The target was the Phage-Barnase-EndoU-ColicinE5/D-RelE like nuclease 3 domain-containing protein from Paenibacillaceae.

Target sequence: MPEKIGIIKTKEIQHLGLTVPVGTPIFIGDQNREHMRDQHPEDYRNYGHYLNEIIAQPDYVAKHPKDGSIQYIKEYGSPEDRVLVAVRMTAKGTFFARTLFVMSKEKWTSYSENEYLFPYI

Starting minibinder: MTRAEFRELSRQRAAAYYRELLAKNGISASGIDIENMTIDQLNRAIDKLDPLDRQIGDFITDEEYEEYMEQ

Folding the sequences together gives this model.
Amino acid sequence: MPEKIGIIKTKEIQHLGLTVPVGTPIFIGDQNREHMRDQHPEDYRNYGHYLNEIIAQPDYVAKHPKDGSIQYIKEYGSPEDRVLVAVRMTAKGTFFARTLFVMSKEKWTSYSENEYLFPYI
Amino acid sequence: MTRAEFRELSRQRAAAYYRELLAKNGISASGIDIENMTIDQLNRAIDKLDPLDRQIGDFITDEEYEEYMEQ
């Protein structure tokens, strides 16, 4: 059974031009976590327990230009790791956390240079 | 499909994409043991060459992902 791990909030709606209501739930199931663990084992080991926090209090939000995922990004440590949680809508219109990983410097730079990043506050 | 099969499908697609990406960038694959790279190694290597177009570890279609998640 999937669990509610967060909600879509006013700031990401405004920054990203989303059309969903404030409070739209974000879910995660065991197989979503399994996929995250299998794809990004080191990053999931280090940061998987922060999924709720990253969605609730990100430092940045982005919308992926190709797949349209809502991306919550939070900085940890010094020098910082930038941990990204990607949220996708299913064909049935339900939002699930799908991917968690630490952004490479290359990805961060590309997002910054293409102006995809919005400071959350 | 089993968890192991789903994981291996993702790895095989990442490996195939990485071979294409190397070729597109004029980089020889002959010195790289791509077949034995883990999905984590593949994701990191791909991200360095193609940081915008693919999410790390997301080489499964939405339809395949949703179908696996619903079984």

All structures and binding outcomes described here were predicted by computation, and none was measured.

The first mutant, p.Gln55Leu/p.Ile56His, had higher predicted affinity than the starting design and became the incumbent. In the binder's loop, Gln55 had only grazed the target, whereas Leu55 rested against target Asp67. His56 kept the isoleucine's contact with target Phe101, gave up the one with Lys107 and added a backbone hydrogen bond to His40. Nearby, binder Asp53 gained bonds to target His64 and Lys107. The loop appeared better seated, though neither substitution could be credited alone.

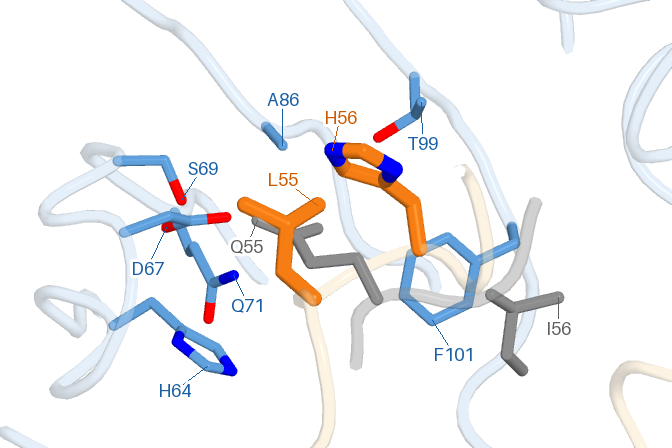
Substitutions p.Gln55Leu/p.Ile56His near target His64, Asp67 and Phe101, with old side chains gray, new ones orange and target residues blue. The close-ups each come from a single predicted structure, whose polar contacts are dashed; the text follows the consensus of the predictions, so the two can differ.

With p.Leu52Ile/p.Asp53Asn/p.Gly57Phe, computed binding went down sharply. Ile52 and Phe57 added packing, the latter against target Arg88 and Arg98, but neutral Asn53 lacked the salt bridge to target Lys107. The binder also shifted, losing bonds to target Gln39, His40 and Arg98, which may have outweighed the local gains.

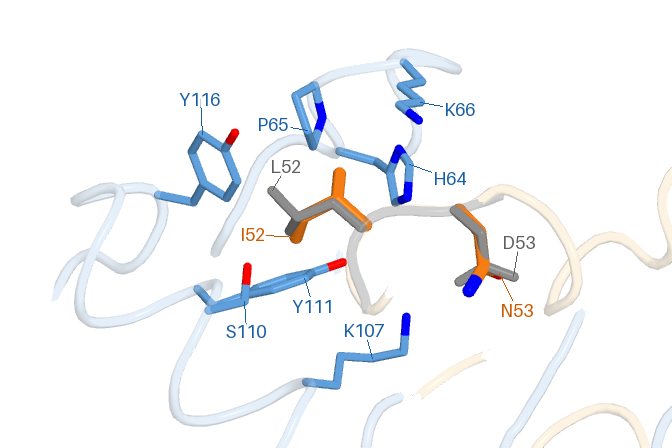
Substitutions p.Leu52Ile/p.Asp53Asn beside target His64, Lys66, Lys107 and Tyr111.

The mutant p.Arg7Phe/p.Met69Ala was far inferior by the score. Binder Arg7, in helix 1, had paired with target Asp38, while Met69, in helix 3, had covered target Gln31, Asn32 and His35. Alanine was probably too small to fill that space, but no reliable complex emerged to confirm this.

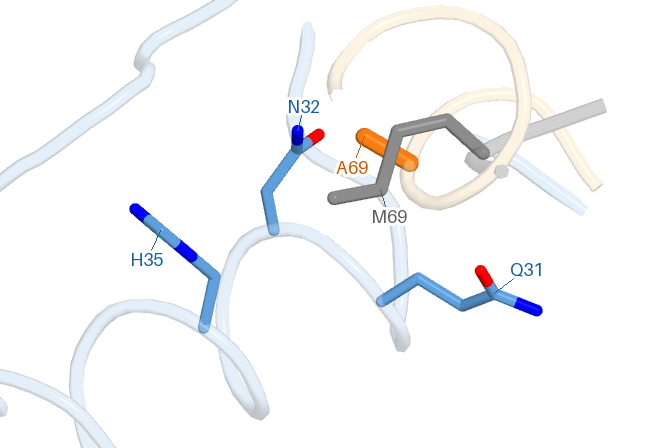
The site of p.Met69Ala, with target Gln31, Asn32 and His35.

For p.Arg7Phe/p.Leu52Ile, predicted affinity was essentially unchanged, and the incumbent stayed. Phe7 lay against target Asp38 without the salt bridge. Ile52 retained the leucine's contacts with target Ser110, Tyr111 and Tyr116 and also reached Pro65, while binder Phe6 left target His35. The ion pair at position 7 thus seemed dispensable, casting suspicion on Ala69 in the preceding mutant.

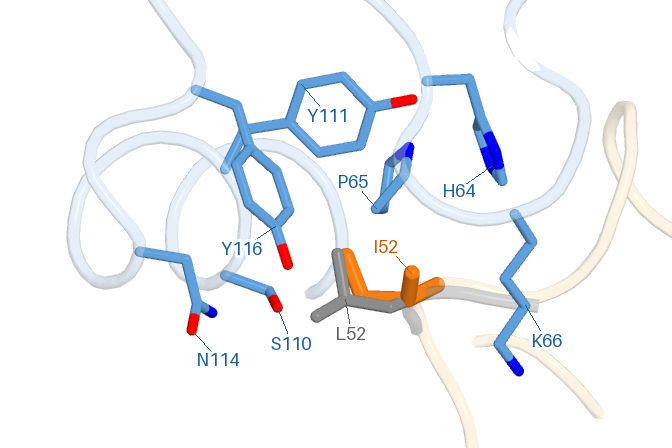
Substitution p.Leu52Ile among target Pro65, Ser110, Tyr111 and Tyr116.

The combination p.Leu55Glu/p.Tyr65Glu/p.Glu66Gln was predicted to weaken binding greatly. In the incumbent, Leu55 touched target Asp67, Tyr65 engaged target Asn32, His35 and Arg98, and Glu66 met target Thr90 and Ala91. The mutant could not be placed with confidence, so repulsion from Asp67 and loss of the aromatic ring remained conjectures.

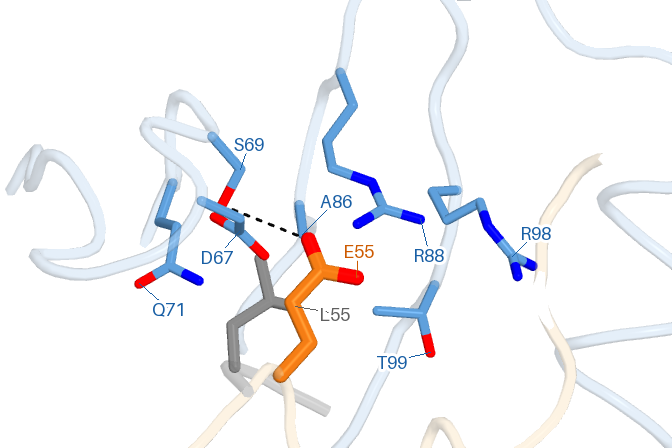
The site of p.Leu55Glu, with target Asp67, Gln71, Arg88 and Arg98.

Predicted binding of p.Arg7Phe/p.Glu66Asp was much weaker. Phe7 again touched target Asp38 without an ion pair. Asp66, one methylene shorter than glutamate, kept the hydrogen bond to the backbone of target Ala91 but no longer lay against Thr90. Since Phe7 had been tolerated before, the shortened acid was the likelier cause, and a new salt bridge from binder Glu70 to target Lys92 did not compensate.

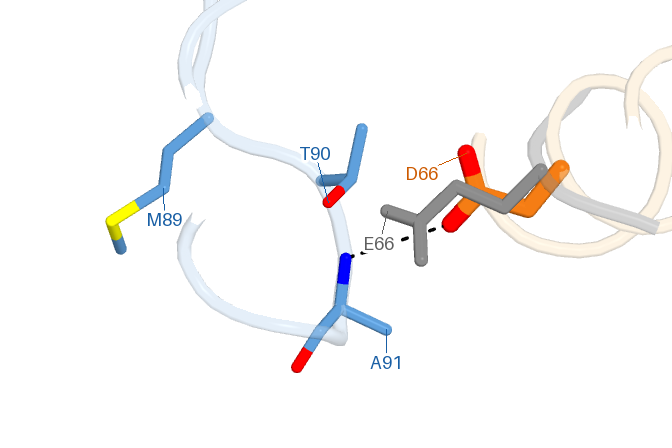
Substitution p.Glu66Asp beside target Met89, Thr90 and Ala91.

The mutant p.Leu52Val/p.Arg54Glu/p.Asp62Glu had far lower predicted affinity. Glu62 preserved the salt bridges to target Arg88 and Arg98, and replacing binder Arg54 removed a positive charge near that pair. The smaller Val52, however, touched target Pro65 and Tyr116 while losing Ser110 and Tyr111. Underfilling this partly aromatic patch was one plausible explanation.

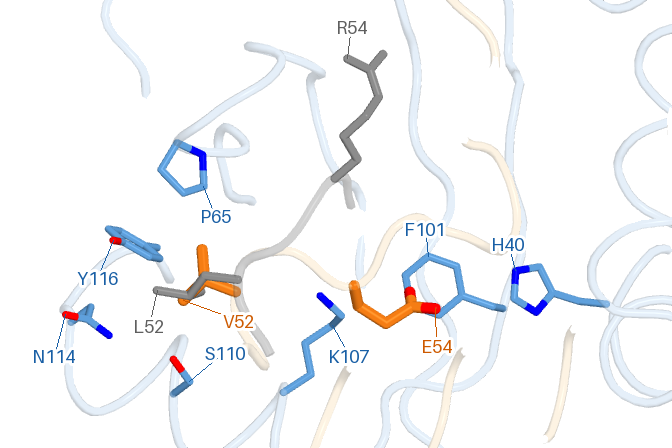
Substitutions p.Leu52Val/p.Arg54Glu near target Pro65, Lys107, Ser110 and Tyr116.

With p.Arg7Phe/p.Asp53Asn, computed binding went up, and both substitutions passed into the incumbent. Phe7 stayed against target Asp38, and Asn53 kept the backbone hydrogen bond to target His64. Each position gave up a salt bridge, and binder Asp58 lost a hydrogen bond to target His35, so the contacts did not explain the gain. Exposed ion pairs often contribute little, because their charges must shed water to meet.

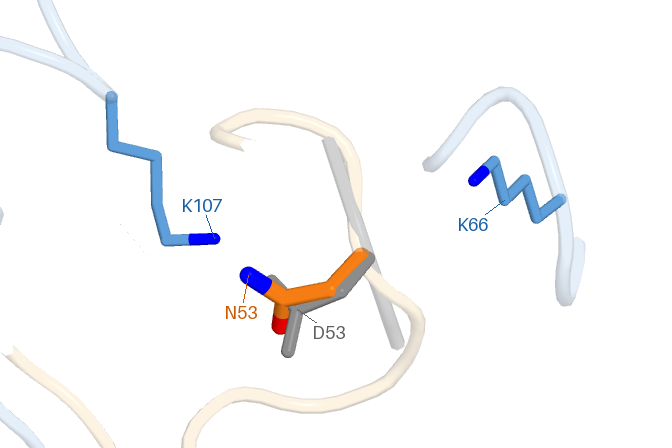
Substitution p.Asp53Asn beside target Lys66 and Lys107.

Against this incumbent, p.Gly57Phe/p.Glu66Asp/p.Met69Ala was far inferior by the score. Phe57 found no lasting partner, and Asp66 exchanged the hydrogen bond to target Ala91 for a salt bridge to Arg88. Ala69 scarcely reached the target helix that methionine had covered, suggesting a loosened hold by the binder's third helix.

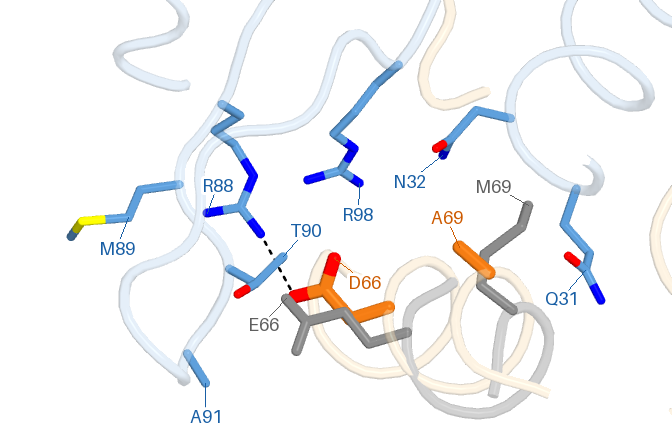
Substitutions p.Glu66Asp/p.Met69Ala with target Gln31, Asn32, Arg88 and Thr90.

The pair p.Leu52Ile/p.Glu66Asp was predicted to weaken binding. Ile52 retained the leucine's packing, and Asp66 held both target Thr90 and Ala91, but binder Met69 lost target His35. The shorter acid may have kept its partners at the expense of packing farther along helix 3.

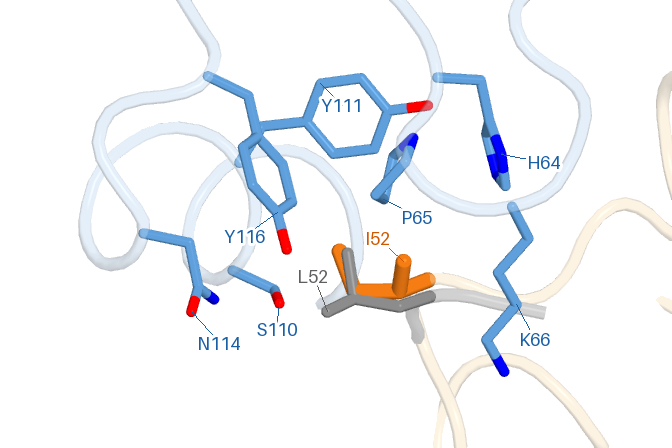
Substitution p.Leu52Ile near target His64, Pro65, Tyr111 and Tyr116.

For p.Gly57Phe/p.Glu66Asp, predicted binding was much weaker. Phe57 lay against target Arg98 and Thr99, while Asp66 held Ala91 but lost Thr90. Binder Leu55 left target Arg98, and binder Tyr65 and Met69 both parted from target His35. The ring may have crowded its neighbours, although Asp66 was again a suspect.

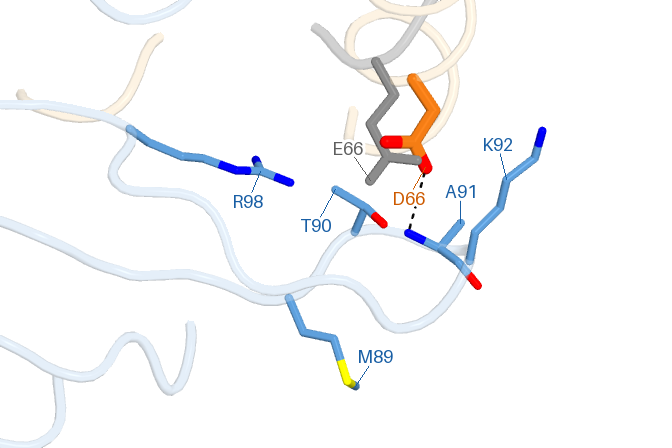
Substitution p.Glu66Asp with target Thr90, Ala91, Lys92 and Arg98.

The mutant p.Asp47Met/p.Pro51Asn/p.Arg54Trp had much lower predicted affinity. Binder Asp47, in helix 2, had bonded to target Ser104 and Lys107, and Pro51 had fitted against target Glu106 and Ser110, whereas Arg54 had made little contact. Losing a polar anchor and a rigid proline could have been costly, but the modelled arrangement was too uncertain to tell.

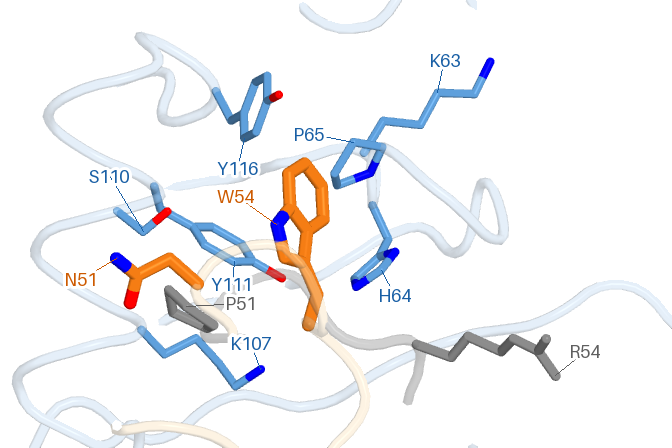
Substitutions p.Pro51Asn/p.Arg54Trp, with the mutant laid onto the earlier design's pose, near target His64, Lys107 and Ser110.

The combination p.Leu52Ile/p.Arg54Gly/p.Gly57Phe was predicted to strengthen binding and became the incumbent. Ile52 sat against target Pro65, Tyr111 and Tyr116, and both it and Gly54 made backbone hydrogen bonds to target Lys107. Phe57, replacing a glycine with almost no contact, now covered target His64, Lys66 and Asp67. Glycine at 54 may have freed the loop to put the ring where earlier Phe57 mutants had not, though its effect was not isolated.

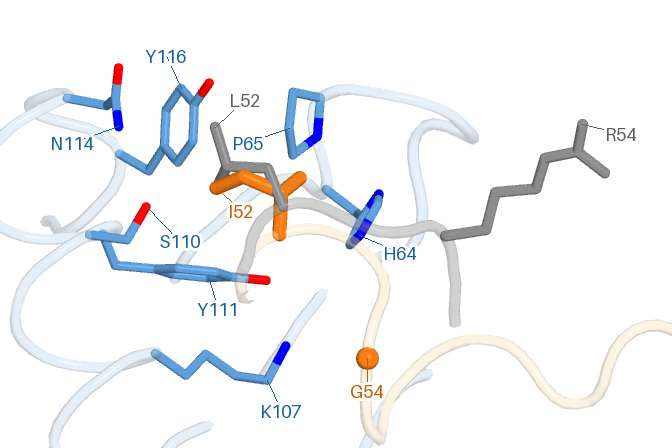
Substitutions p.Leu52Ile/p.Arg54Gly beside target His64, Pro65, Lys107 and Tyr111.

Computed binding of p.Tyr65Asp/p.Glu66Gln went down steeply from that level. Asp65 formed a salt bridge with target Arg98 but lacked the tyrosine's hydrogen bond to Asn32 and its contact with His35. Gln66 moved from target Thr90 and Ala91 to Lys92. A complementary charge apparently could not replace the fit of the two original side chains.

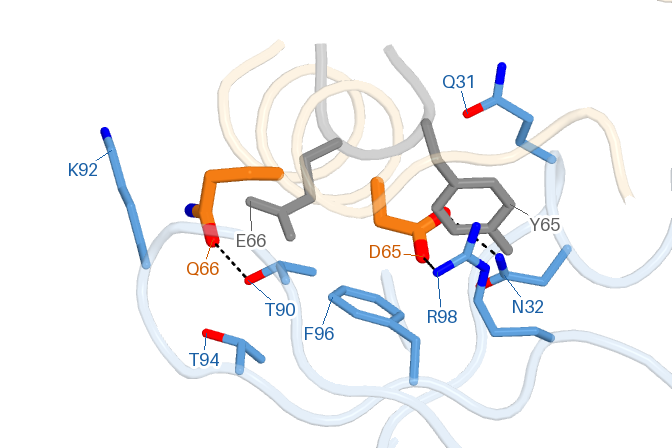
Substitutions p.Tyr65Asp/p.Glu66Gln, with the old binder laid onto the new pose, near target Asn32, Thr90, Lys92 and Arg98.

The mutant p.Phe6Thr/p.Leu55Asp was greatly inferior by the score. Thr6 lost the phenylalanine's contact with target His35. In the incumbent's rearranged loop, Leu55 had nestled among target His40, Phe101 and Lys107, of which Asp55 kept only Phe101. Both substitutions removed nonpolar surface, and either could have been responsible.

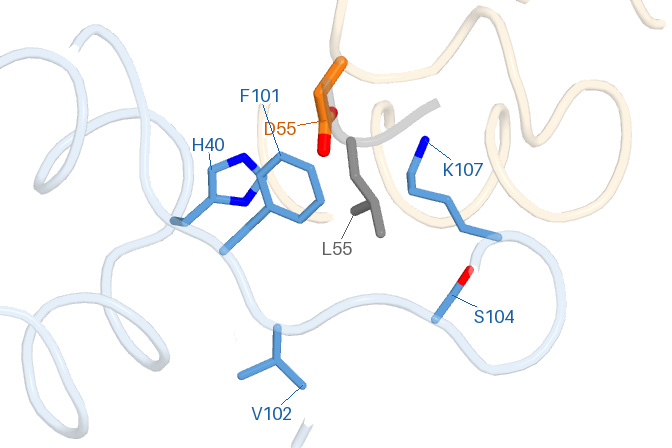
Substitution p.Leu55Asp among target His40, Phe101 and Lys107.

With p.Ser10Glu/p.Glu66Lys, predicted binding was far weaker. Glu10 kept the serine's hydrogen bond to target Gln39 and also engaged His35, which binder Phe6 no longer touched. Lys66 made no persistent contact, leaving target Thr90 and Ala91. Its positive charge was probably ill suited to a region flanked by target Arg88 and Lys92, though Glu10 may have shared the blame.

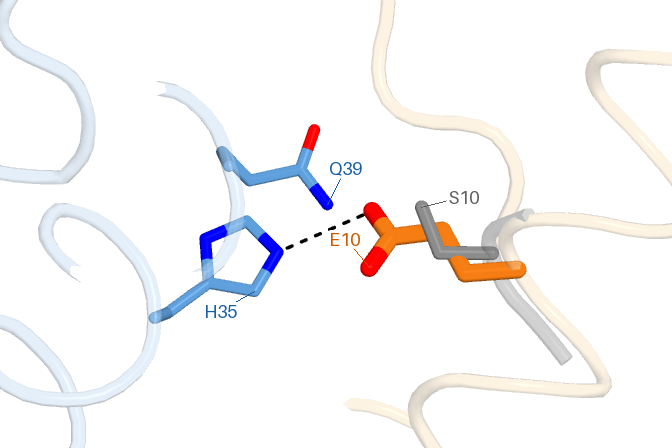
Substitution p.Ser10Glu beside target His35 and Gln39.

Predicted affinity for p.Asn43Gln/p.His56Ile was much lower. Gln43 hydrogen-bonded to target His40 in place of the Gln39 backbone. Binder His56 had lain among target His64, Asp67 and Phe101, with hydrogen bonds to Asp67 and Gln71. Isoleucine, whose side chain cannot form such bonds, merely brushed His64, making it the more likely cause.

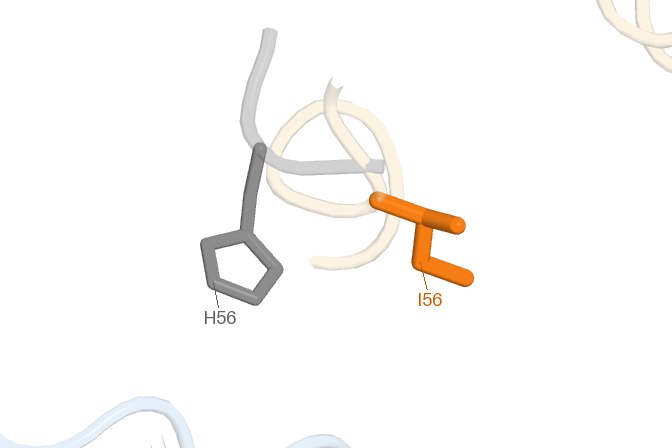
Substitution p.His56Ile, with the old binder laid onto the new pose and no target residue close enough to be drawn.

The best design overall was p.Arg7Phe/p.Leu52Ile/p.Asp53Asn/p.Arg54Gly/p.Gln55Leu/p.Ile56His/p.Gly57Phe. Its predicted binding was far stronger than that of the starting design, and its interface was modelled with confidence.

Final sequence: MTRAEFFELSRQRAAAYYRELLAKNGISASGIDIENMTIDQLNRAIDKLDPINGLHFDFITDEEYEEYMEQ

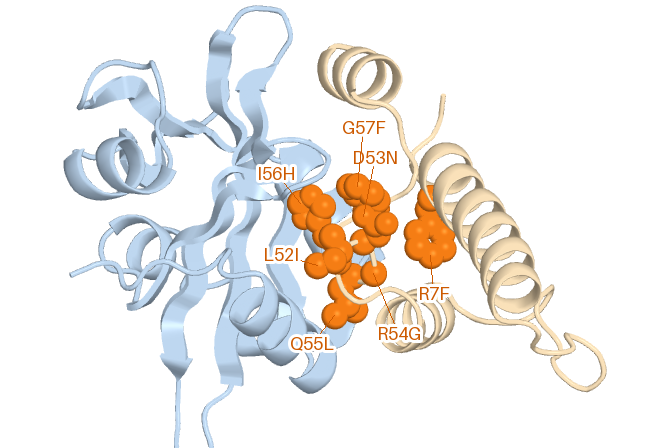
The whole final complex, with the target pale blue, the binder pale orange and side chains that differ from the start as orange spheres.

Because substitutions always came in groups, the preferences at single positions were inferences. In the binder's loop, the predictions favored isoleucine or leucine at 52 against target Tyr111 and Tyr116, leucine at 55 against target His40 and Phe101, and a hydrogen-bonding histidine at 56 facing target Asp67 and Gln71. Neutral Asn53 was accommodated, and Phe57 was favored only in the company of Gly54. On either side of the loop, the best model kept acids opposite basic residues: Asp47 at target Lys107, and Asp62 at target Arg88 and Arg98. Binder Phe6, Tyr65 and Met69 supplied bulky side chains around target His35, Phe7 served against target Asp38, and Glu66 reached target Thr90 and Ala91.

The predictions disfavored mutants carrying an acid at binder position 55 or 65, or a smaller side chain at 6, 52 or 69, as well as every mutant that replaced Glu66, even with aspartate. On the whole they favored close packing and well-placed hydrogen bonds over additional salt bridges.